Reading a Nanobody Interface, One Substitution at a Time

The surface that this binder covers is a face rich in aromatic rings, with charged side chains set around them. It belongs to the Hypervirulence associated protein TUDOR domain-containing protein from Enterobacter cloacae complex, and the stretch shown may be one domain of it. The binder is a nanobody, which meets the target through three loops, CDR1, CDR2 and CDR3. Everything here, structures and outcomes alike, is computed; nothing has been measured in a laboratory.

Target sequence: MEFKKGDVVTWSSQAAGSWKTKTGVITEVWEYKKQTRYTVKVDPKEGSTAKPKFYYPRTSALQKVS
Starting nanobody: DVQLVESGGGLVQAGGSLRVSCAASGRGFIIITMGWFRQAPGKEREFVAAIRWPGGSTYYADSVKGRFTISRDSAKNTVYLQMNSLKPEDTAVYYCAAEVLRESDYDYGFVGYDYWGQGTQVTVSS

Residues are numbered sequentially along each chain shown, not by an antibody scheme. In the starting model, the nanobody's I30 and I32 (CDR1) and P54 (CDR2) lie on the target's W30, with I30 also reaching Y32 and I32 reaching Y56. The nanobody's R52 (CDR2) forms a salt bridge with the target's E28. From CDR3, L101 packs on Y56, E103 pairs with K33 and bonds to Y32, Y106 meets R58, D107 bonds to S13, and the backbone of G109 bonds to that of F54. This design is the first current lead. At each step, try to guess the answer before reading on.

1. What does I32W + E103Q do to the starting design? The nanobody's I32, in CDR1, rests on the target's W30 and Y56, while E103, in CDR3, forms a salt bridge with K33 and both packs on and hydrogen-bonds to Y32. The pair is predicted to bind more weakly, so the current lead stays. The model settles on no reliable placement for either new residue. One likely factor is that neutral glutamine has no charge to pair with the target's K33.

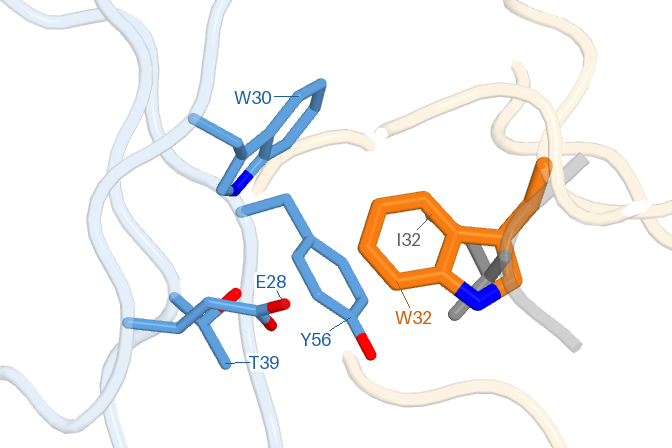
I32W in the nanobody (old side chain gray, new one orange) near the target's E28, W30, T39 and Y56 (blue). Here and below, any dashes link polar atoms that lie close in one sampled model; only those that persist from model to model count as bonds in the text.

2. Can the nanobody do without an arginine in CDR2 and a tyrosine in CDR3, as in R52Y + Y106I? R52 forms the salt bridge with the target's E28, and Y106 packs on and hydrogen-bonds to R58. This version comes out behind in the prediction, and the lead is unchanged. Its new contacts cannot be read with confidence. Tyrosine carries no positive charge, so the loss of the pairing with E28 may contribute.

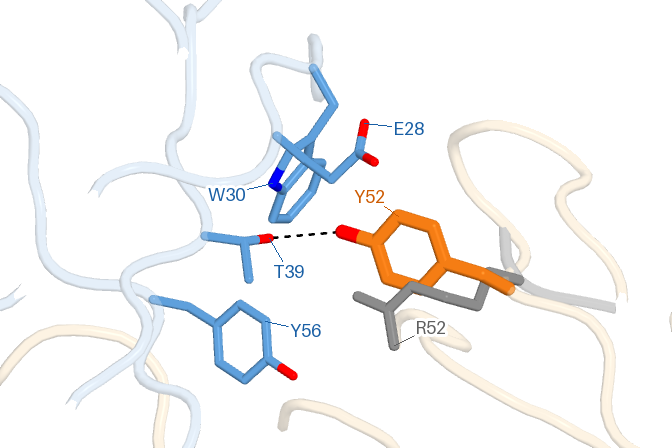
R52Y in the nanobody, with the target's E28, W30, T39 and Y56.

3. How does the interface respond to I30E + D107G? In CDR1, I30 packs on the target's W30 and Y32; in CDR3, D107 hydrogen-bonds to S13. Together the substitutions are predicted to be damaging, and neither is kept. Again the modelled pose is too uncertain to interpret. Glycine has no side chain with which to replace the aspartate's bond to S13, which may be part of the reason.

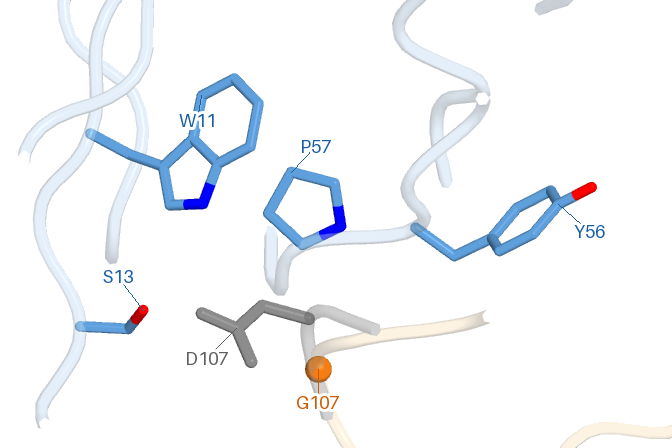
D107G laid onto the earlier design's pose, with the target's W11, S13, Y56 and P57.

4. What if two CDR3 positions change at once, Y106Q + G109V? Y106 packs on and bonds to the target's R58, and G109 joins F54 backbone to backbone. Predicted affinity is about level with that of the current lead, which therefore stays. Q106 still packs on R58 and hydrogen-bonds to both R37 and R58, while V109 swaps the link to F54 for packing on Y56. The nanobody's R52 also gains a hydrogen bond to Y56. Gains and losses may roughly cancel, since polar glutamine can still bond to arginine.

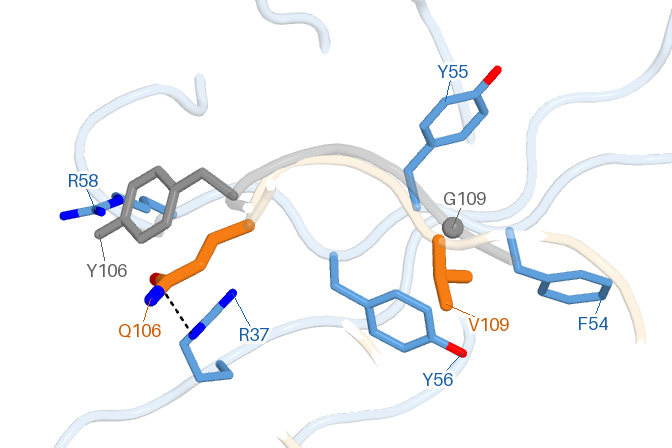
Y106Q and G109V in the nanobody, beside the target's R37, F54, Y55, Y56 and R58.

5. Does G109V fare differently when it comes with two CDR1 substitutions, as I30N + I32V + G109V? The two isoleucines share the target's W30, with I30 also on Y32 and I32 also on Y56; G109 again supplies the backbone link to F54. The triple is expected to hurt binding, and the lead holds. No dependable contacts emerge for the new residues. Since G109V sat in a neutral pair a step earlier, suspicion leans towards CDR1, where polar asparagine suits aromatic neighbors less well than isoleucine, but the step does not separate the three.

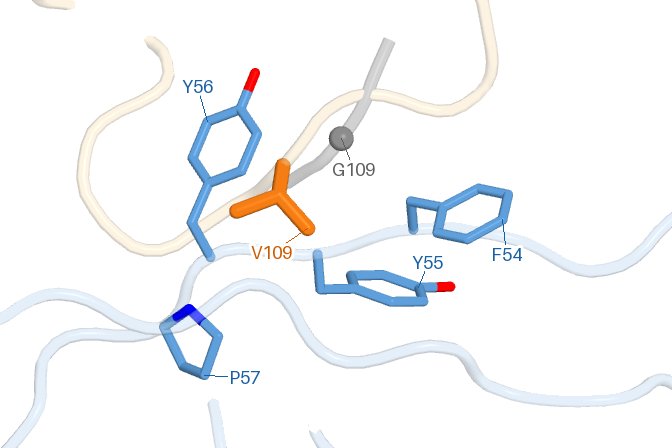
G109V in the nanobody, with the target's F54, Y55, Y56 and P57.

6. Would more aromatic side chains suit this aromatic surface, as in I32W + L101Y + E103F? I32 touches the target's W30 and Y56, L101 packs on Y56, and E103 holds K33 and Y32. The prediction puts this triple behind the current lead, which carries on unaltered. Where the new rings would sit remains unclear. Phenylalanine at 103 cannot form a salt bridge with K33, a plausible part of the cost.

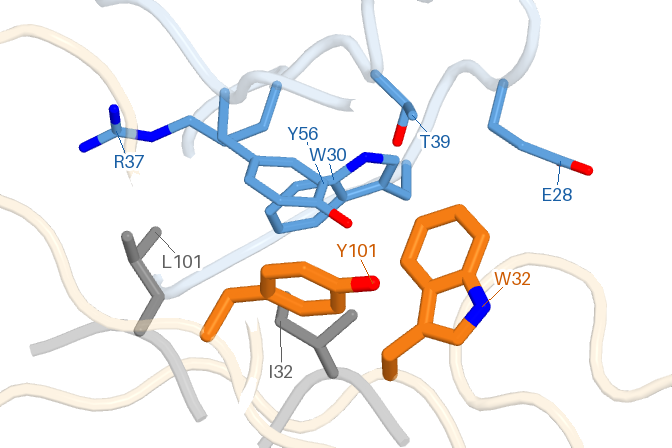
I32W and L101Y in the nanobody, near the target's E28, W30, R37, T39 and Y56.

7. What follows from I32M + F110H + V111D? I32 lies on the target's W30 and Y56; in CDR3, F110 only grazes F54, and V111 has no lasting contact with the target. This triple is predicted to bind far more tightly, so all three substitutions enter the current lead. M32 keeps the partners of I32, H110 packs on Y56 and bonds backbone to backbone with F54, and D111 packs on K53. Elsewhere, R52 and E99 each gain a hydrogen bond to Y56 and L101 reaches W30, while Y106 loses its bond to R58. The negative aspartate probably suits the lysine-bearing edge, though credit is shared among the three.

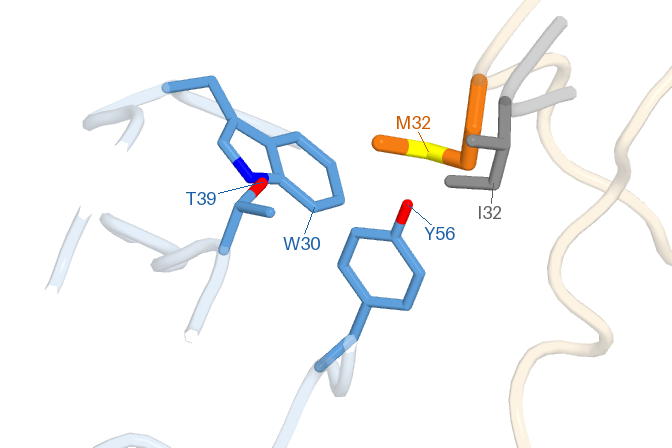
I32M in the nanobody, with the target's W30, T39 and Y56.

8. Can the new lead take a long charged side chain next to a small change, L101R + G109A? L101 now packs on the target's W30 and Y56, and G109 lightly touches K53, F54 and Y55. Predicted affinity is much lower, and both residues remain as they were. The model gives no trustworthy pose for the replacements. Charged arginine probably gives up some of the greasy contact that leucine makes with the aromatic rings.

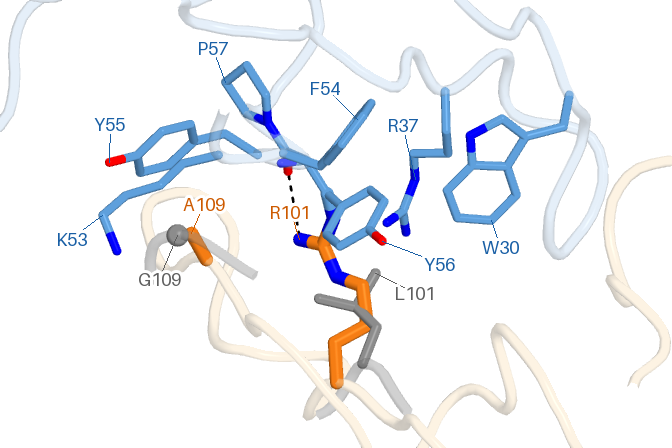
L101R and G109A in the nanobody, near the target's W30, R37, K53, F54, Y55, Y56 and P57.

9. Does a greasier tip of CDR3 help, with G109L + H110L? G109 skims the target's K53, F54 and Y55, while H110 packs on Y56 and shares a backbone bond with F54. The pair is predicted to be severely damaging, and the lead does not move. No secure contacts replace the old ones. Leucine also has a backbone that could bond to F54, so the listed contacts alone do not explain so large a drop.

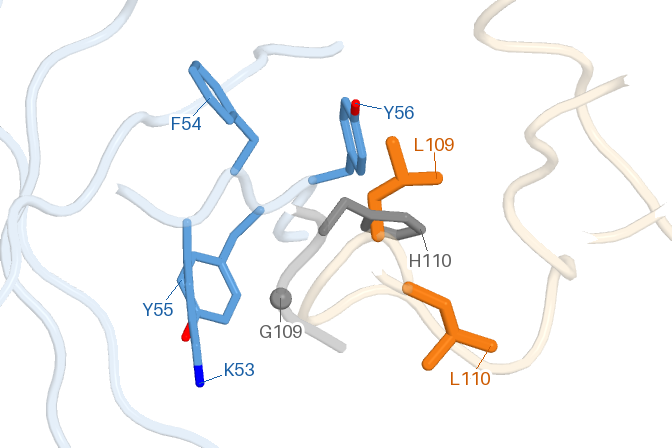
G109L and H110L in the nanobody, with the target's K53, F54, Y55 and Y56.

10. What does a larger ring at 101 do when a neighboring ring is removed, L101W + Y108S? L101 packs on the target's W30 and Y56; Y108 makes only slight contact with F54 and Y55. The design comes out ahead in the prediction, and both substitutions join the current lead. W101 keeps W30 and Y56 and adds Y32 and R37, while S108 touches its surroundings as lightly as before. I30 loses its packing on W30, and Y106 its packing on P57. Tryptophan's broad aromatic surface is a reasonable explanation, although Y108S was not tested apart from it.

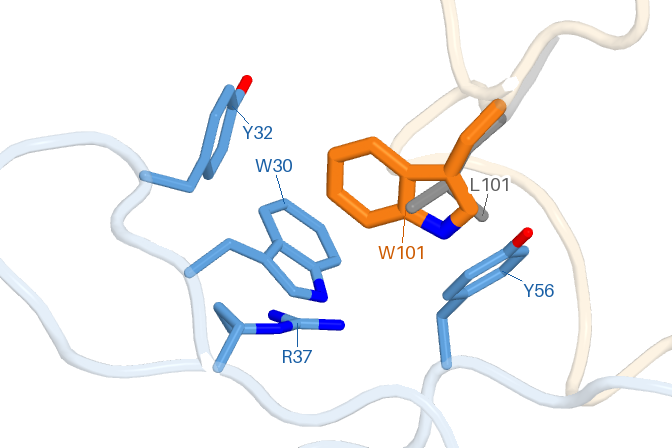
L101W in the nanobody, with the target's W30, Y32, R37 and Y56.

11. How does the lead respond to P54H + Y106D, one substitution in CDR2 and one in CDR3? P54 packs on the target's E28 and W30, and Y106 has no steady partner by this stage. The pair is predicted to be advantageous, and both changes are carried forward. H54 keeps the contacts with E28 and W30, and D106 lightly touches Q14. Nearby, I30 packs on W30 again, and R52 now packs on E28 and F54. The direct contacts change too little to show which substitution matters, or why.

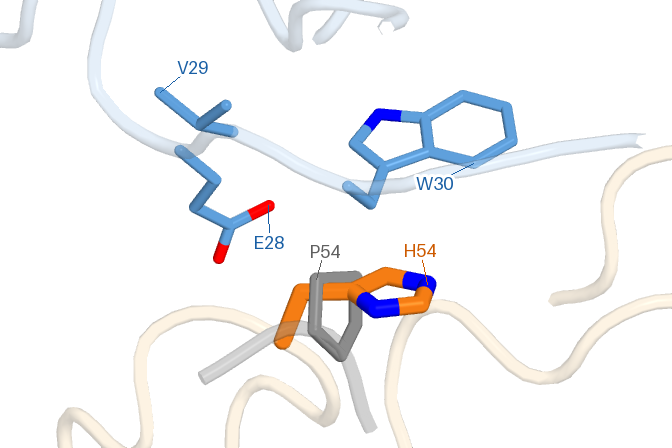
P54H in the nanobody, with the target's E28, V29 and W30.

12. What is the effect of emptying one position and filling another, R52G + G109F? R52 now forms a salt bridge with the target's E28, packs on E28 and F54, and hydrogen-bonds to Y56; G109 brushes K53, F54 and Y55. The double is predicted to bind far more weakly, so neither change is adopted. The computed pose is not firm enough to assign new contacts. Glycine has no side chain to do the arginine's work, which probably accounts for some of the loss.

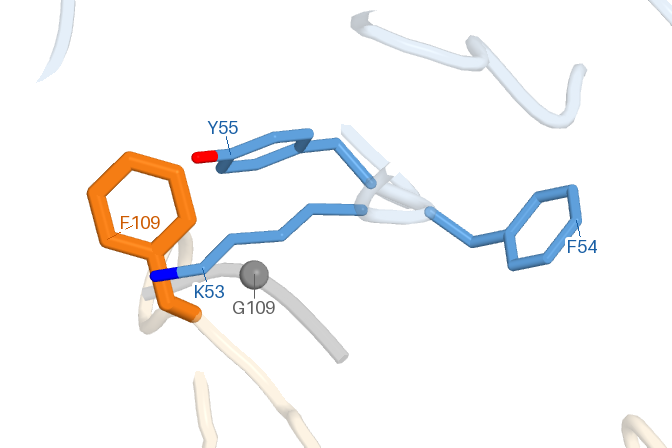
G109F laid onto the earlier design's pose, with the target's K53, F54 and Y55.

13. Are smaller side chains enough at two packing positions, H54S + W101L? H54 lies on the target's E28 and W30, and W101 spans W30, Y32, R37 and Y56. Predicted affinity falls sharply, and the current lead is retained. S54 keeps only W30, and L101 only W30 and Y56. R52 also loses its packing on E28 and F54, and E99 its packing on Y56. The smaller residues likely cover less of the surface, though the two effects cannot be separated.

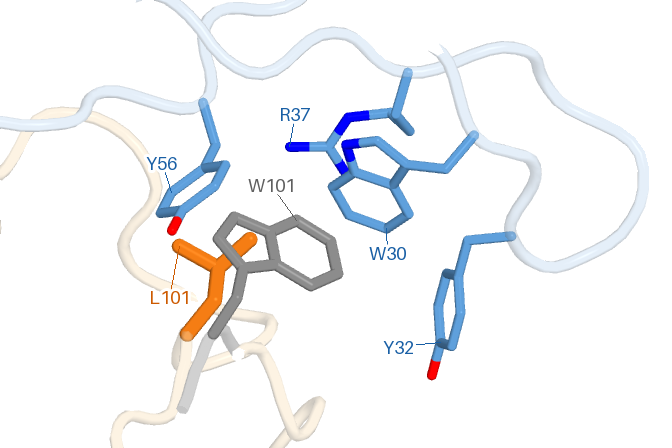
W101L in the nanobody, near the target's W30, Y32, R37 and Y56.

14. Can a greasy residue stand in for the CDR2 arginine, in R52L + D105W? R52 holds the target's E28 by charge and also contacts F54 and Y56, whereas D105 merely grazes Y56. This combination is expected to hurt binding badly, and it goes no further. L52 packs only on E28, and W105 finds no stable partner. The backbones of W53, H54 and G55 gain hydrogen bonds to E28, but E99 loses packing on Y56 and D107 loses its contacts with W11. Uncharged leucine cannot replace the salt bridge, a likely contributor.

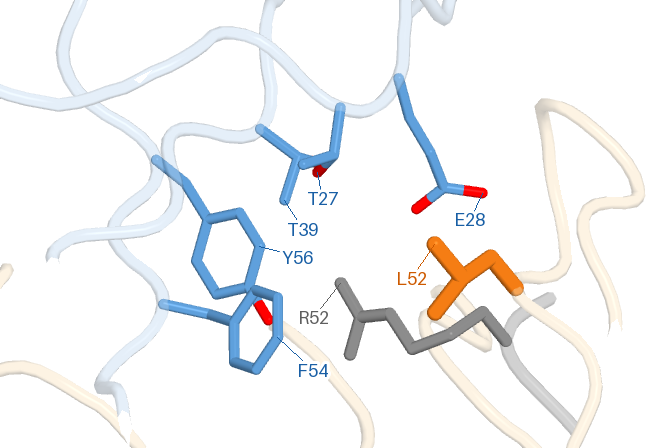
R52L in the nanobody, with the target's T27, E28, T39, F54 and Y56.

15. Would an aromatic ring serve better at position 30, in I30F + S108E? I30 packs on the target's W30 and Y32, and S108 lightly touches K53 and Y55. The pair comes out behind in the prediction, leaving the lead intact. F30 keeps W30 but no longer packs on Y32, and E108 makes only faint contact with F54 and Y55. The lost contact with Y32 may matter, but so modest a change in contacts leaves the result only partly explained.

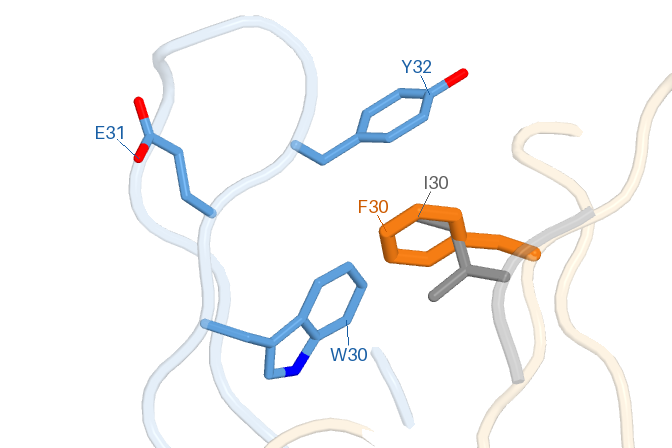
I30F in the nanobody, with the target's W30, E31 and Y32.

16. What becomes of the lead with M32G + D107M? M32 packs on the target's W30 and Y56. D107 forms a salt bridge with K22, and it packs on and hydrogen-bonds to W11 and S13. Together they are predicted to be highly damaging, and the lead keeps both original residues. No confident new arrangement appears. Methionine at 107 has no charge to offer K22, and that probably weighs on the result.

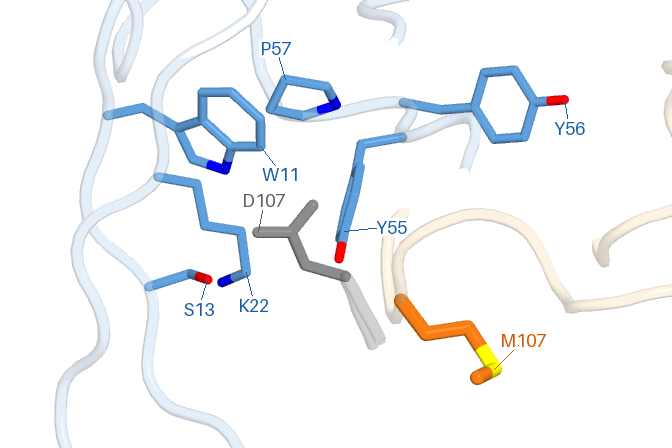
D107M laid onto the earlier design's pose, with the target's W11, S13, K22, Y55, Y56 and P57.

17. Does tyrosine at 52 do better in this later background, as I30V + R52Y + S108P? I30 covers the target's W30 and Y32, R52 combines its salt bridge to E28 with contacts to F54 and Y56, and S108 barely meets K53 and Y55. The triple is predicted to bind much more weakly, and it is set aside. V30 keeps Y32 but not W30; Y52 still packs on E28 and F54; P108 touches as little as serine did. G55 gains a backbone bond to E28, while D107 loses packing on W11 and D111 its backbone bond to K51. Packing without a positive charge at 52 seems a poor exchange, though other changes are mixed in.

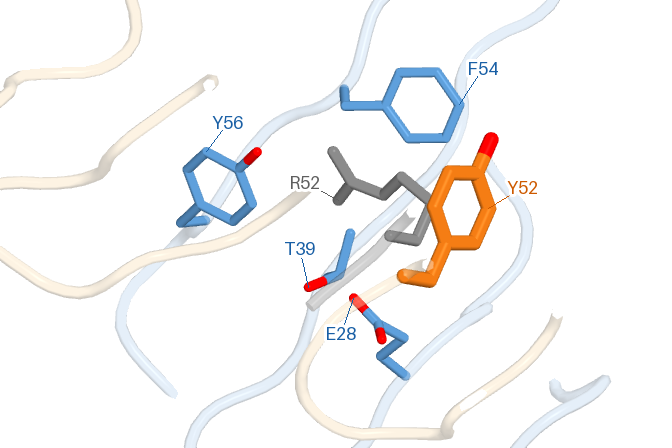
R52Y in the nanobody, near the target's E28, T39, F54 and Y56.

18. What do three changes around the rim do, G55A + D105R + D111A? G55 lightly touches the target's E28 and D105 its Y56, while D111 packs on K51 and K53 and makes a backbone hydrogen bond to K51. The prediction is unfavorable, and the current lead stands. A55 now packs on E28, R105 has no steady contact, and A111 only skims K51, P52 and K53. Alanine lacks the negative charge that suits these lysines, which may outweigh the small gain at 55.

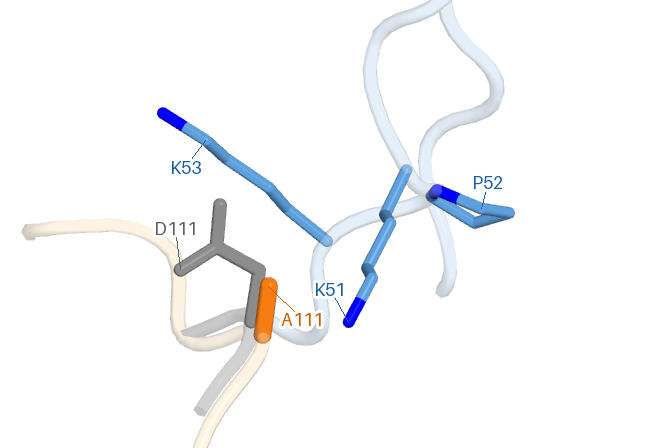
D111A in the nanobody, with the target's K51, P52 and K53.

The overall best is therefore the lead formed at step 11. It carries I32M + P54H + L101W + Y106D + Y108S + F110H + V111D, and it is predicted to bind far more tightly than the starting design.

Final nanobody: DVQLVESGGGLVQAGGSLRVSCAASGRGFIIMTMGWFRQAPGKEREFVAAIRWHGGSTYYADSVKGRFTISRDSAKNTVYLQMNSLKPEDTAVYYCAAEVWRESDDDSGHDGYDYWGQGTQVTVSS

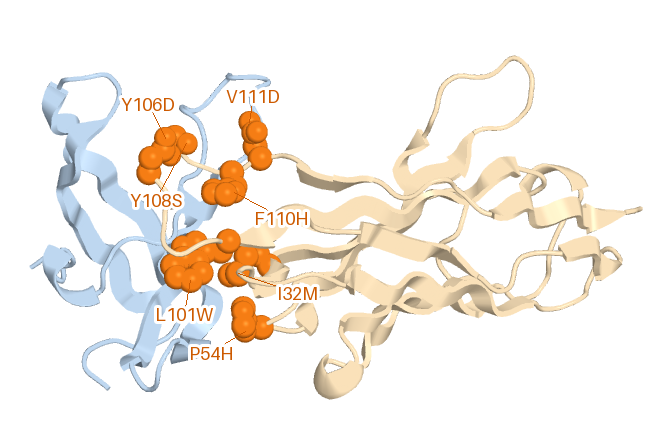
The whole final complex, with the target pale blue, the nanobody pale orange, and the side chains that differ from the start as orange spheres.

What does this target want from a binder? The predictions favor greasy or aromatic side chains over the target's W30, Y32 and Y56. On the nanobody, isoleucine at 30, methionine at 32 and tryptophan at 101 fill that role, with histidine at 54 beside them on W30 and E28. Size alone is no guide: tryptophan sits in the final design at 101, yet both sets that placed it at 32 came out behind.

Around the rings, charge should answer charge. Arginine at 52 faces the target's E28, and every set that replaced it, with tyrosine, glycine or leucine, lost ground. Negative residues at 103, 107 and 111 face K33, K22 and the K51 and K53 pair, and the sets that neutralized them also fell behind. Position 106 is more flexible: glutamine appeared in a neutral pair and aspartate in a favorable one.

Glycine at 109 is best left alone in the final background, where sets containing alanine, leucine or phenylalanine fell far behind, though valine was tolerated in one early pair. Histidine at 110 is worth keeping too, with its packing on Y56 and backbone bond to F54. Because every step joined at least two substitutions, these are leanings rather than proofs, and single changes would be the clearest next test.